The starting design was a 121-residue nanobody (VHH), modelled against a PDZ domain-containing protein from Nephilidae, possibly a single domain of it.

Target sequence: MSAKCIWVQLNGPPWGFRMKEEIKGDGASLVVSRVNSKGREQGLKEGDRVLSVNGQPTAEMTHADAQRVIRESSSGIELQIERYSI

Starting nanobody: QVQLVESGGGSVQAGGSLRLSCAASGVLSNVWYIGWFRQAPGKQREFVAAIDTEDGTTYYADSVKGRFTITRDNAKNTMYLQMDSLKPEDTAVYYCNANVRRSPYSDYDYWGQGTQVTVSS

In silico complex, binder last:
């Protein structure tokens, strides 16, 4: 299993994805839980772990704050995600 | 299938208000978002507002924040757009939109026929 860090640019609402908090053995993370065709065309996949929002690490914010930043944006946002391949 | 029927468009003076309605029917269980887009003559269709059907979260284009309010009545399968403090720049055909998941890898946008909103200076 290898992980890649990928930058994804999203162009504005509707964002085309949903997130959930996922608990693994070492803590909770924000994970992309659903993606529609808009989100997929912009480079998101289900299972992506969200590392940062507009350059701010998600480890430095609550998951509610990260979701609020995305929800309140009316222009594009930039995500850094971690993606695994098997 | 999803069918969307808009109503409530019309003409008003700048500063006025209108309320648009969108009645939805058909298979609604896989609707992801329901919302509004608009298109002025010679311009691209632009996002106005939407509701995520899972948690009721609302989204607004920057140009309408604080002036427009999207709500829904799930019992009637009807969505509303309250438009206050209207400006001539809001003049457009307003389209109701629903994004529906068809399979794990595909989704489809349904559109109403549109309703004209005209704001006079």
């Amino acid at each position: 299993m290898s992980a890649k860090c990928i930058w994804v640019q999203l162009n504005g609402p509707p964002w085309g994805f949903r997130m959930k908090e996922e608990i693994k053995g070492d803590g909770a993370s924000l994970v992309v839980s659903r993606v529609n065709s808009k989100g997929r065309e912009q480079g998101l996949k289900e299972g992506d772990r969200v590392l940062s929002v507009n350059g701010q690490p998600t480890a430095e914010m609550t998951h509610a704050d990260a979701q609020r930043v995305i929800r309140e944006s009316s222009s594009g946002i930039e995500l850094q995600i971690e993606r695994y391949s098997i | 299938q999803v069918q969307l029927v808009e109503s409530g468009g019309g003409s008003v003076q700048a500063g006025g208000s209108l309320r648009l309605s969108c009645a939805a029917s058909g298979v609604l269980s896989n609707v992801w978002y329901i919302g509004w887009f608009r298109q002025a003559p010679g311009k691209q269709r632009e996002f106005v507002a939407a509701i995520d059907t899972e948690d009721g979260t609302t989204y607004y284009a920057d140009s309408v924040k604080g002036r427009f309010t999207i709500t829904r009545d799930n019992a009637k399968n009807t969505m509303y757009l309250q438009m206050d403090s209207l400006k001539p720049e809001d003049t457009a055909v307003y389209y109701c939109n629903a994004n529906v998941r068809r399979s794990p890898y595909s989704d489809y946008d349904y559109w109403g026929q549109g309703t004209q909103v005209t704001v006079s200076s």

Residues were numbered sequentially along each chain, without an antibody numbering scheme. In the binder's CDR1, W32 lay against target F17, R18, R34, V35 and N36. Binder Y33, F47 and Y59 gathered around the target's P13–P14–W15 loop, while D52 and E54 in CDR2 formed salt bridges with target R18. From CDR3, N99 and D107 hydrogen-bonded to target N36 and S37, respectively. All structures and changes in binding described here were predicted, and none was measured.

Each variant was built on and compared with the template, meaning the best design up to that point.

The first variant combined D52→M and Y59→A. D52 had paired with target R18, and Y59 had rested against target P13, W15 and R71. The modelled interaction became much weaker, and the template stayed unchanged. The variant had no reliable binding pose. Losing a salt bridge and an aromatic surface together was a plausible cause, though their shares could not be separated.

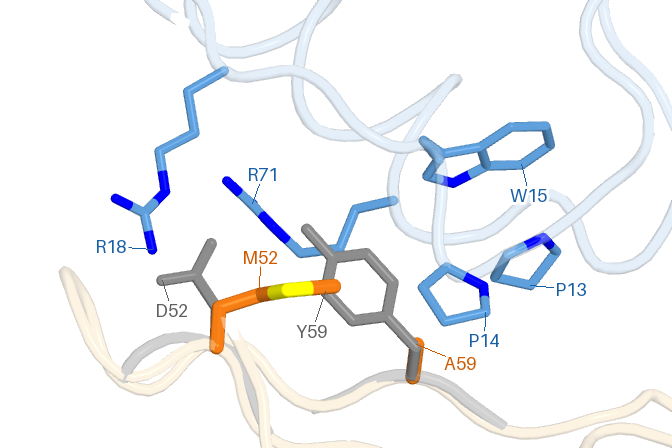
D52→M and Y59→A laid onto the template's pose near target P13, P14, W15, R18 and R71, with old side chains gray, new ones orange and target residues blue. Here and below, any dashes link polar atoms that lie close in one sampled model; a bond that most other predictions lack is treated as absent in the text.

N99→S shortened the CDR3 side chain that had hydrogen-bonded to target N36. This mutation was predicted to be severely damaging and was dropped. The nanobody could no longer be placed with confidence. Serine can also form hydrogen bonds, so the position probably depended on the reach and geometry of the asparagine amide.

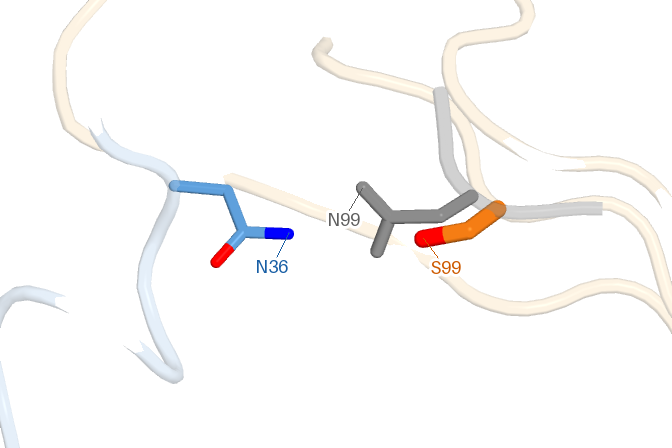
Binder N99→S beside target N36.

W32→E, T53→F and T57→Q came together. W32 had covered target F17, R18 and R34 through N36, T53 had grazed R18, and T57 had leaned on R71. The set was predicted to be tolerated, without displacing the template. E32 kept the backbone hydrogen bond to target R18 and formed salt bridges with R18 and R34. Q57 added a hydrogen bond to target R71, while F53 found no lasting partner. The new polar contacts may have offset the loss of the tryptophan's broad surface.

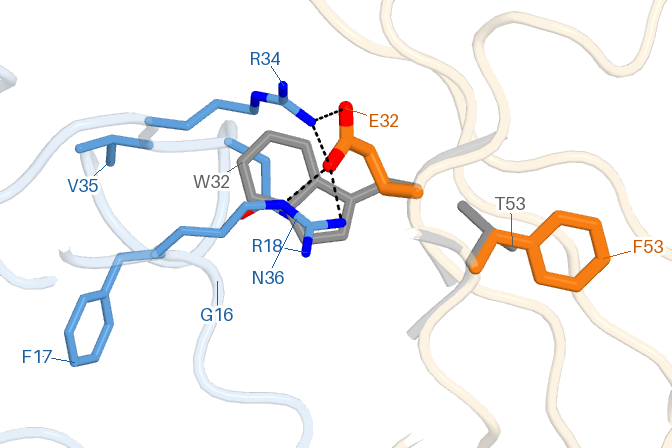
W32→E and T53→F with target G16, F17, R18, R34, V35 and N36.

D52→Y replaced a salt-bridge partner of target R18, and Y105→T replaced a ring that had only brushed target R40. The modelled interaction was about as strong as before, and neither mutation was kept. Y52 lay against target R18 and hydrogen-bonded to the W15 backbone, while the backbone of T105 bonded to target R40. Binder W32 lost its backbone bond to R18, but binder E54 and D55 gained salt bridges with target R34 and R18, respectively. Neighbouring acids apparently helped cover for the missing aspartate.

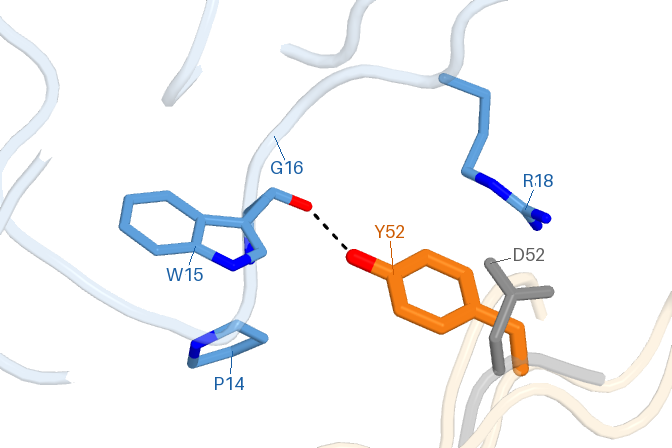
D52→Y with target P14, W15, G16 and R18.

The next variant carried E54→Q, Y59→R and N99→H. On the target, E54 had paired with R18, Y59 had touched P13, W15 and R71, and N99 had bonded to N36. The modelled interface deteriorated sharply, and the variant was set aside. No dependable pose emerged. Removing an acid, putting a positive charge near target R71 and disturbing the N36 bond could each have contributed.

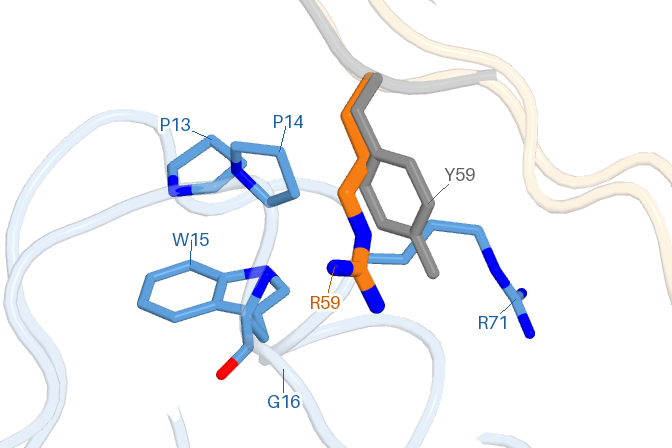
Y59→R laid onto the template's pose, with target P13, P14, W15, G16 and R71.

T57→F changed a small CDR2 residue that had rested against target R71. It was predicted to be advantageous, and this variant became the template. F57 touched the same arginine and gained no new partner. A flat ring can cover more of an arginine's long side chain than threonine can, which probably accounted for the gain.

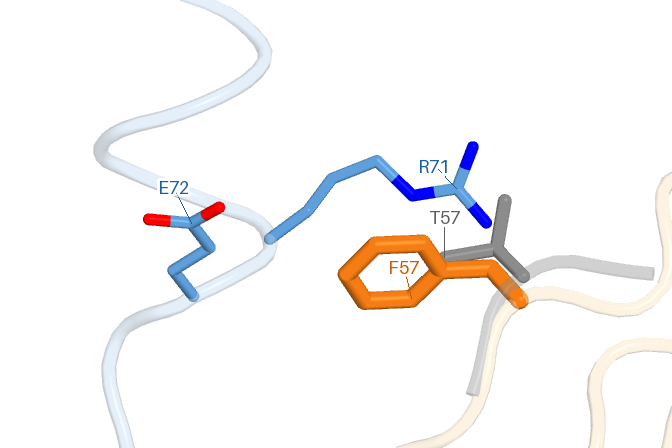
T57→F beside target R71 and E72.

Y33→W, R101→Y and Y105→E followed. Y33 had touched target P14, R101 had lain against the likewise positive target R34, and Y105 in this template had made a backbone hydrogen bond to target R40. The modelled interface improved, and all three mutations were carried forward. W33 reached target N36 and K38 as well as P14, Y101 stayed against R34, and E105 preserved the backbone bond. Wider aromatic coverage and relief of charge repulsion were both reasonable explanations, but this variant isolated neither.

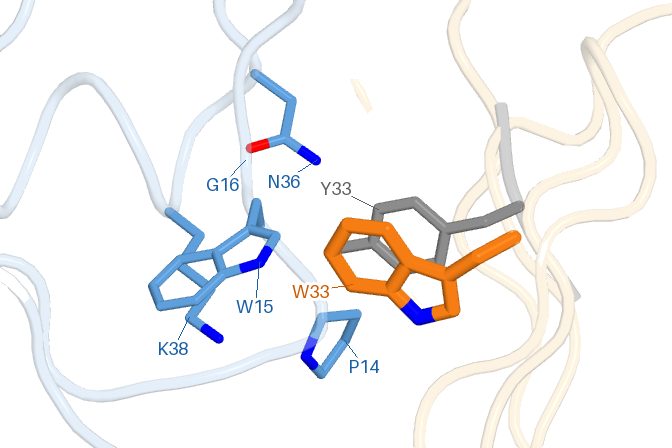
Y33→W with target P14, W15, G16, N36 and K38.

Y59→K and Y101→H exchanged two tyrosines. Y59 had lain against target P13, W15 and R71, by now also hydrogen-bonding to R71, and Y101 had touched target R34. The pair was predicted to be highly damaging and was not kept. The binding pose became uncertain. Lysine lacks a ring to lay against proline and may have been repelled by target R71, although the histidine could have shared the blame.

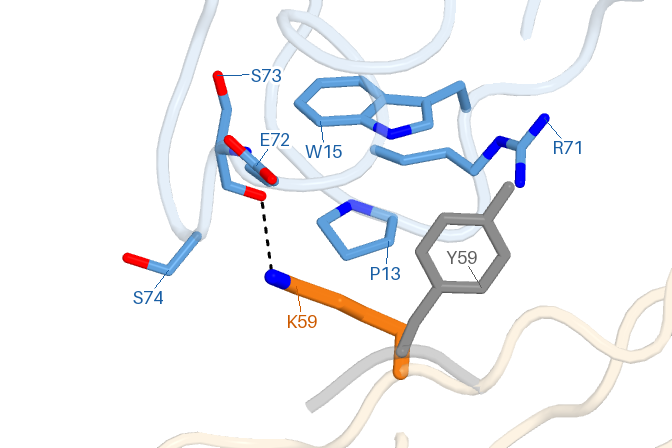
Y59→K with target P13, W15, R71, E72, S73 and S74.

V31→Y and T53→Y altered positions in CDR1 and CDR2 that had made no persistent contact with the target. The modelled interaction grew stronger, and both mutations entered the template. Neither tyrosine settled against the target, so direct contacts did not explain the gain.

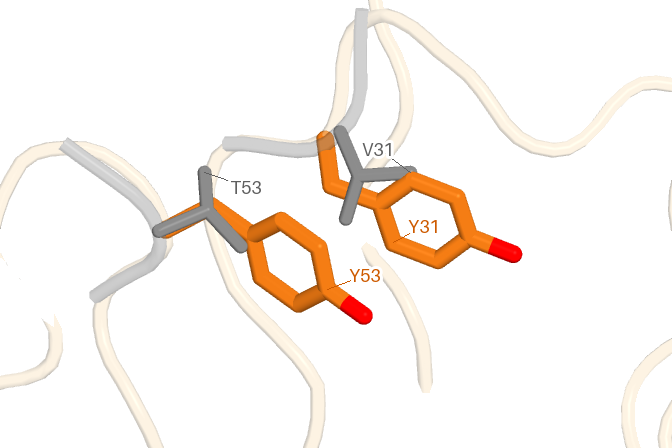
V31→Y and T53→Y, with no target residue close enough to be drawn.

W33→Y and F57→T restored two starting residues. W33 had spanned target P14, N36 and K38, and F57 had covered target R71. The modelled interface deteriorated, so the template retained W33 and F57. Y33 reached only target P14, and although T57 still touched R71, binder D55 lost a salt bridge to that arginine. Contacts regained by binder W32, D62 and K65 evidently did not compensate. The larger side chains seemed the better fit, though the reversal at 57 alone might have explained the decline.

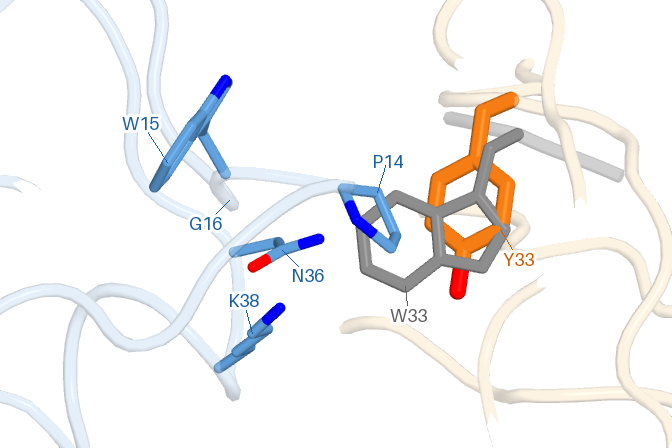
W33→Y with target P14, W15, G16, N36 and K38.

W32→Y put a different aromatic residue where tryptophan had lain across target G16, F17, R18, R34, V35 and N36. The modelled interaction weakened, and W32 stayed. Y32 hydrogen-bonded to the target's V35 backbone but no longer touched F17 or R18, and binder D52 lost its salt bridge with R18. Binder N30, Y31 and W33 picked up contacts, yet the smaller ring apparently spanned this patch less well.

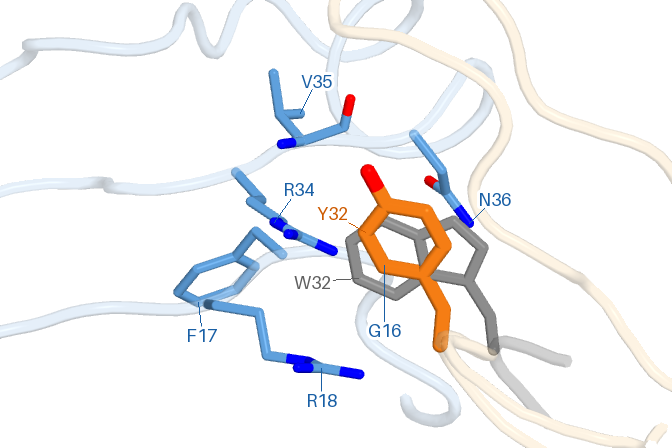
W32→Y with target G16, F17, R18, R34, V35 and N36.

Y59→W enlarged the ring that had touched target P13, W15 and R71 and hydrogen-bonded to R71. It was predicted to be tolerated, with no clear gain, and the template was unchanged. W59 kept those neighbours, added target P14 and bonded to the R71 backbone. Binder F57 also reached target E72, and Y101 bonded to target R34. Tyrosine seemed already to supply enough aromatic surface here.

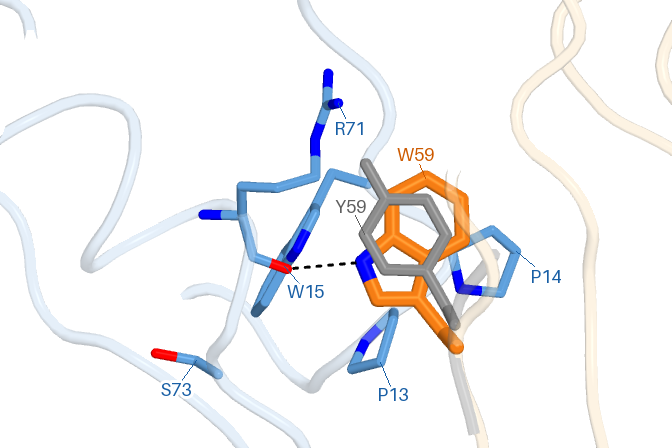
Y59→W with target P13, P14, W15, R71 and S73.

Y59→W was then paired with P104→Y. Y59 had the same contacts as before, while P104 in CDR3 had only skimmed target V35 and R40. The modelled interaction held level, and neither mutation was adopted. W59 repeated its contacts, and Y104 made none that lasted. Binder W32 regained its backbone bond to target R18 as W33 lost touch with target K38. Position 104 appeared to contribute little with either side chain.

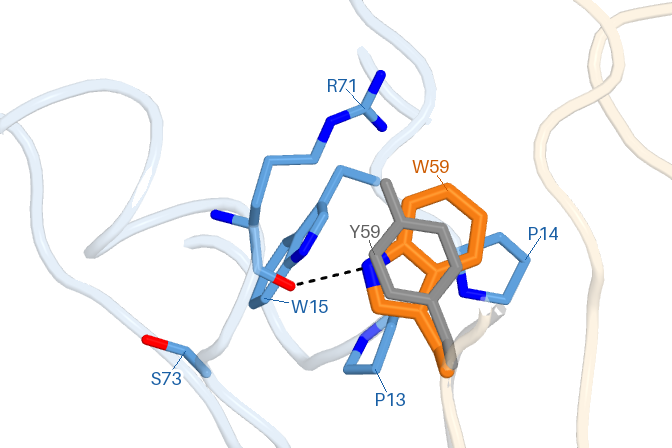
Y59→W in the variant also carrying P104→Y, with target P13, P14, W15, R71 and S73.

W32→D placed an acid where tryptophan had covered target G16 through R18 and R34 through N36. It was predicted to be strongly damaging and was discarded. D32 formed salt bridges with target R18 and R34 and a backbone bond to R18, but the broad surface contact disappeared. Binder P104 gained contacts, while W33 lost target K38 and E105 lost its bond to target R40. Charge pairing alone apparently could not replace the ring. The glutamate tolerated earlier had a longer reach, two accompanying mutations and a different template, any of which might have made the difference.

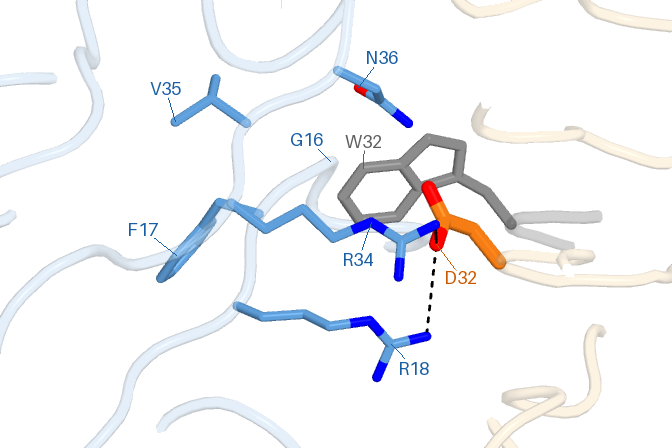
W32→D with target G16, F17, R18, R34, V35 and N36.

Another variant joined W32→D to F57→Q and Y59→M. On the target, W32 had covered the patch around R18 and R34, F57 had touched R71, and Y59 had met P13, W15 and R71. The modelled interaction became far weaker, and the template stood. D32 again paired with target R18 and R34, adding a hydrogen bond to N36. Q57 stayed against target R71, but M59 scarcely reached P13 and W15. Because W32→D had caused a large predicted loss by itself, the cost of the other mutations remained unclear.

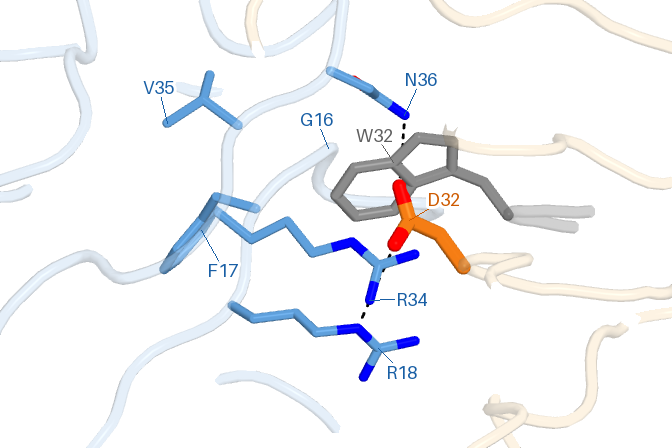
W32→D in the triple variant, with target G16, F17, R18, R34, V35 and N36.

S106→D changed a CDR3 serine that had no stable contact with the target. The modelled interface improved, and the mutation was kept. D106 made no lasting contact either. Elsewhere, binder W32 gained a hydrogen bond to the target's W15 backbone, and E105 lost its backbone bond to target R40. Extra negative charge may have suited the basic surface around target K38 and R40, but the contacts gave no clear explanation.

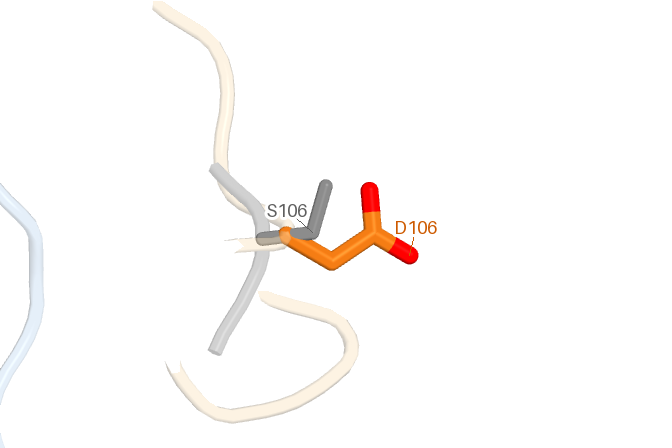
S106→D, with no target residue near enough to be drawn.

This last variant was the best overall, with a confidently modelled interface and predicted binding far better than that of the start. It carried V31→Y, Y33→W, T53→Y, T57→F, R101→Y, Y105→E and S106→D.

Final nanobody: QVQLVESGGGSVQAGGSLRLSCAASGVLSNYWWIGWFRQAPGKQREFVAAIDYEDGFTYYADSVKGRFTITRDNAKNTMYLQMDSLKPEDTAVYYCNANVYRSPEDDYDYWGQGTQVTVSS

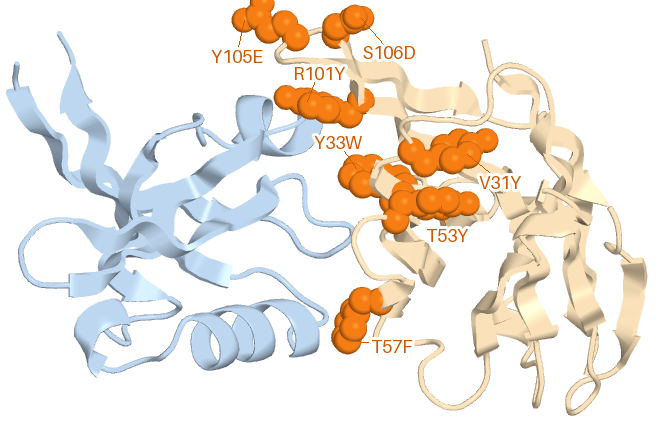
The whole final complex, with the target pale blue, the binder pale orange and the side chains that differ from the start as orange spheres.

The predictions favored a binder that laid broad aromatic side chains over this target's prolines and arginines. Tryptophan was preferred at binder position 32, spanning target G16–R18 and R34–N36. Phenylalanine suited position 57 against target R71, and either tyrosine or tryptophan served at 59 against P13, W15 and R71. Asparagine was favored at 99 for its hydrogen bond to target N36. Binder W33 over target P14, N36 and K38, and Y101 against R34, were supported only as part of a group. Framework F37 and F47 also lay against the target's proline loop but were never varied.

Around these rings, the favored design placed acids opposite target arginines: D52 and E54 at R18, D55 at R71, and D107 at R40. Position 52 also accepted tyrosine in one combination, and the Y31/Y53 pair and D106 helped without lasting contacts of their own. The predictions argued most directly against aspartate or tyrosine at 32 and serine at 99. Less certainly, since those mutations came in combinations, they argued against a small, flexible or positive side chain at 59 and a positive charge at 101 beside target R34.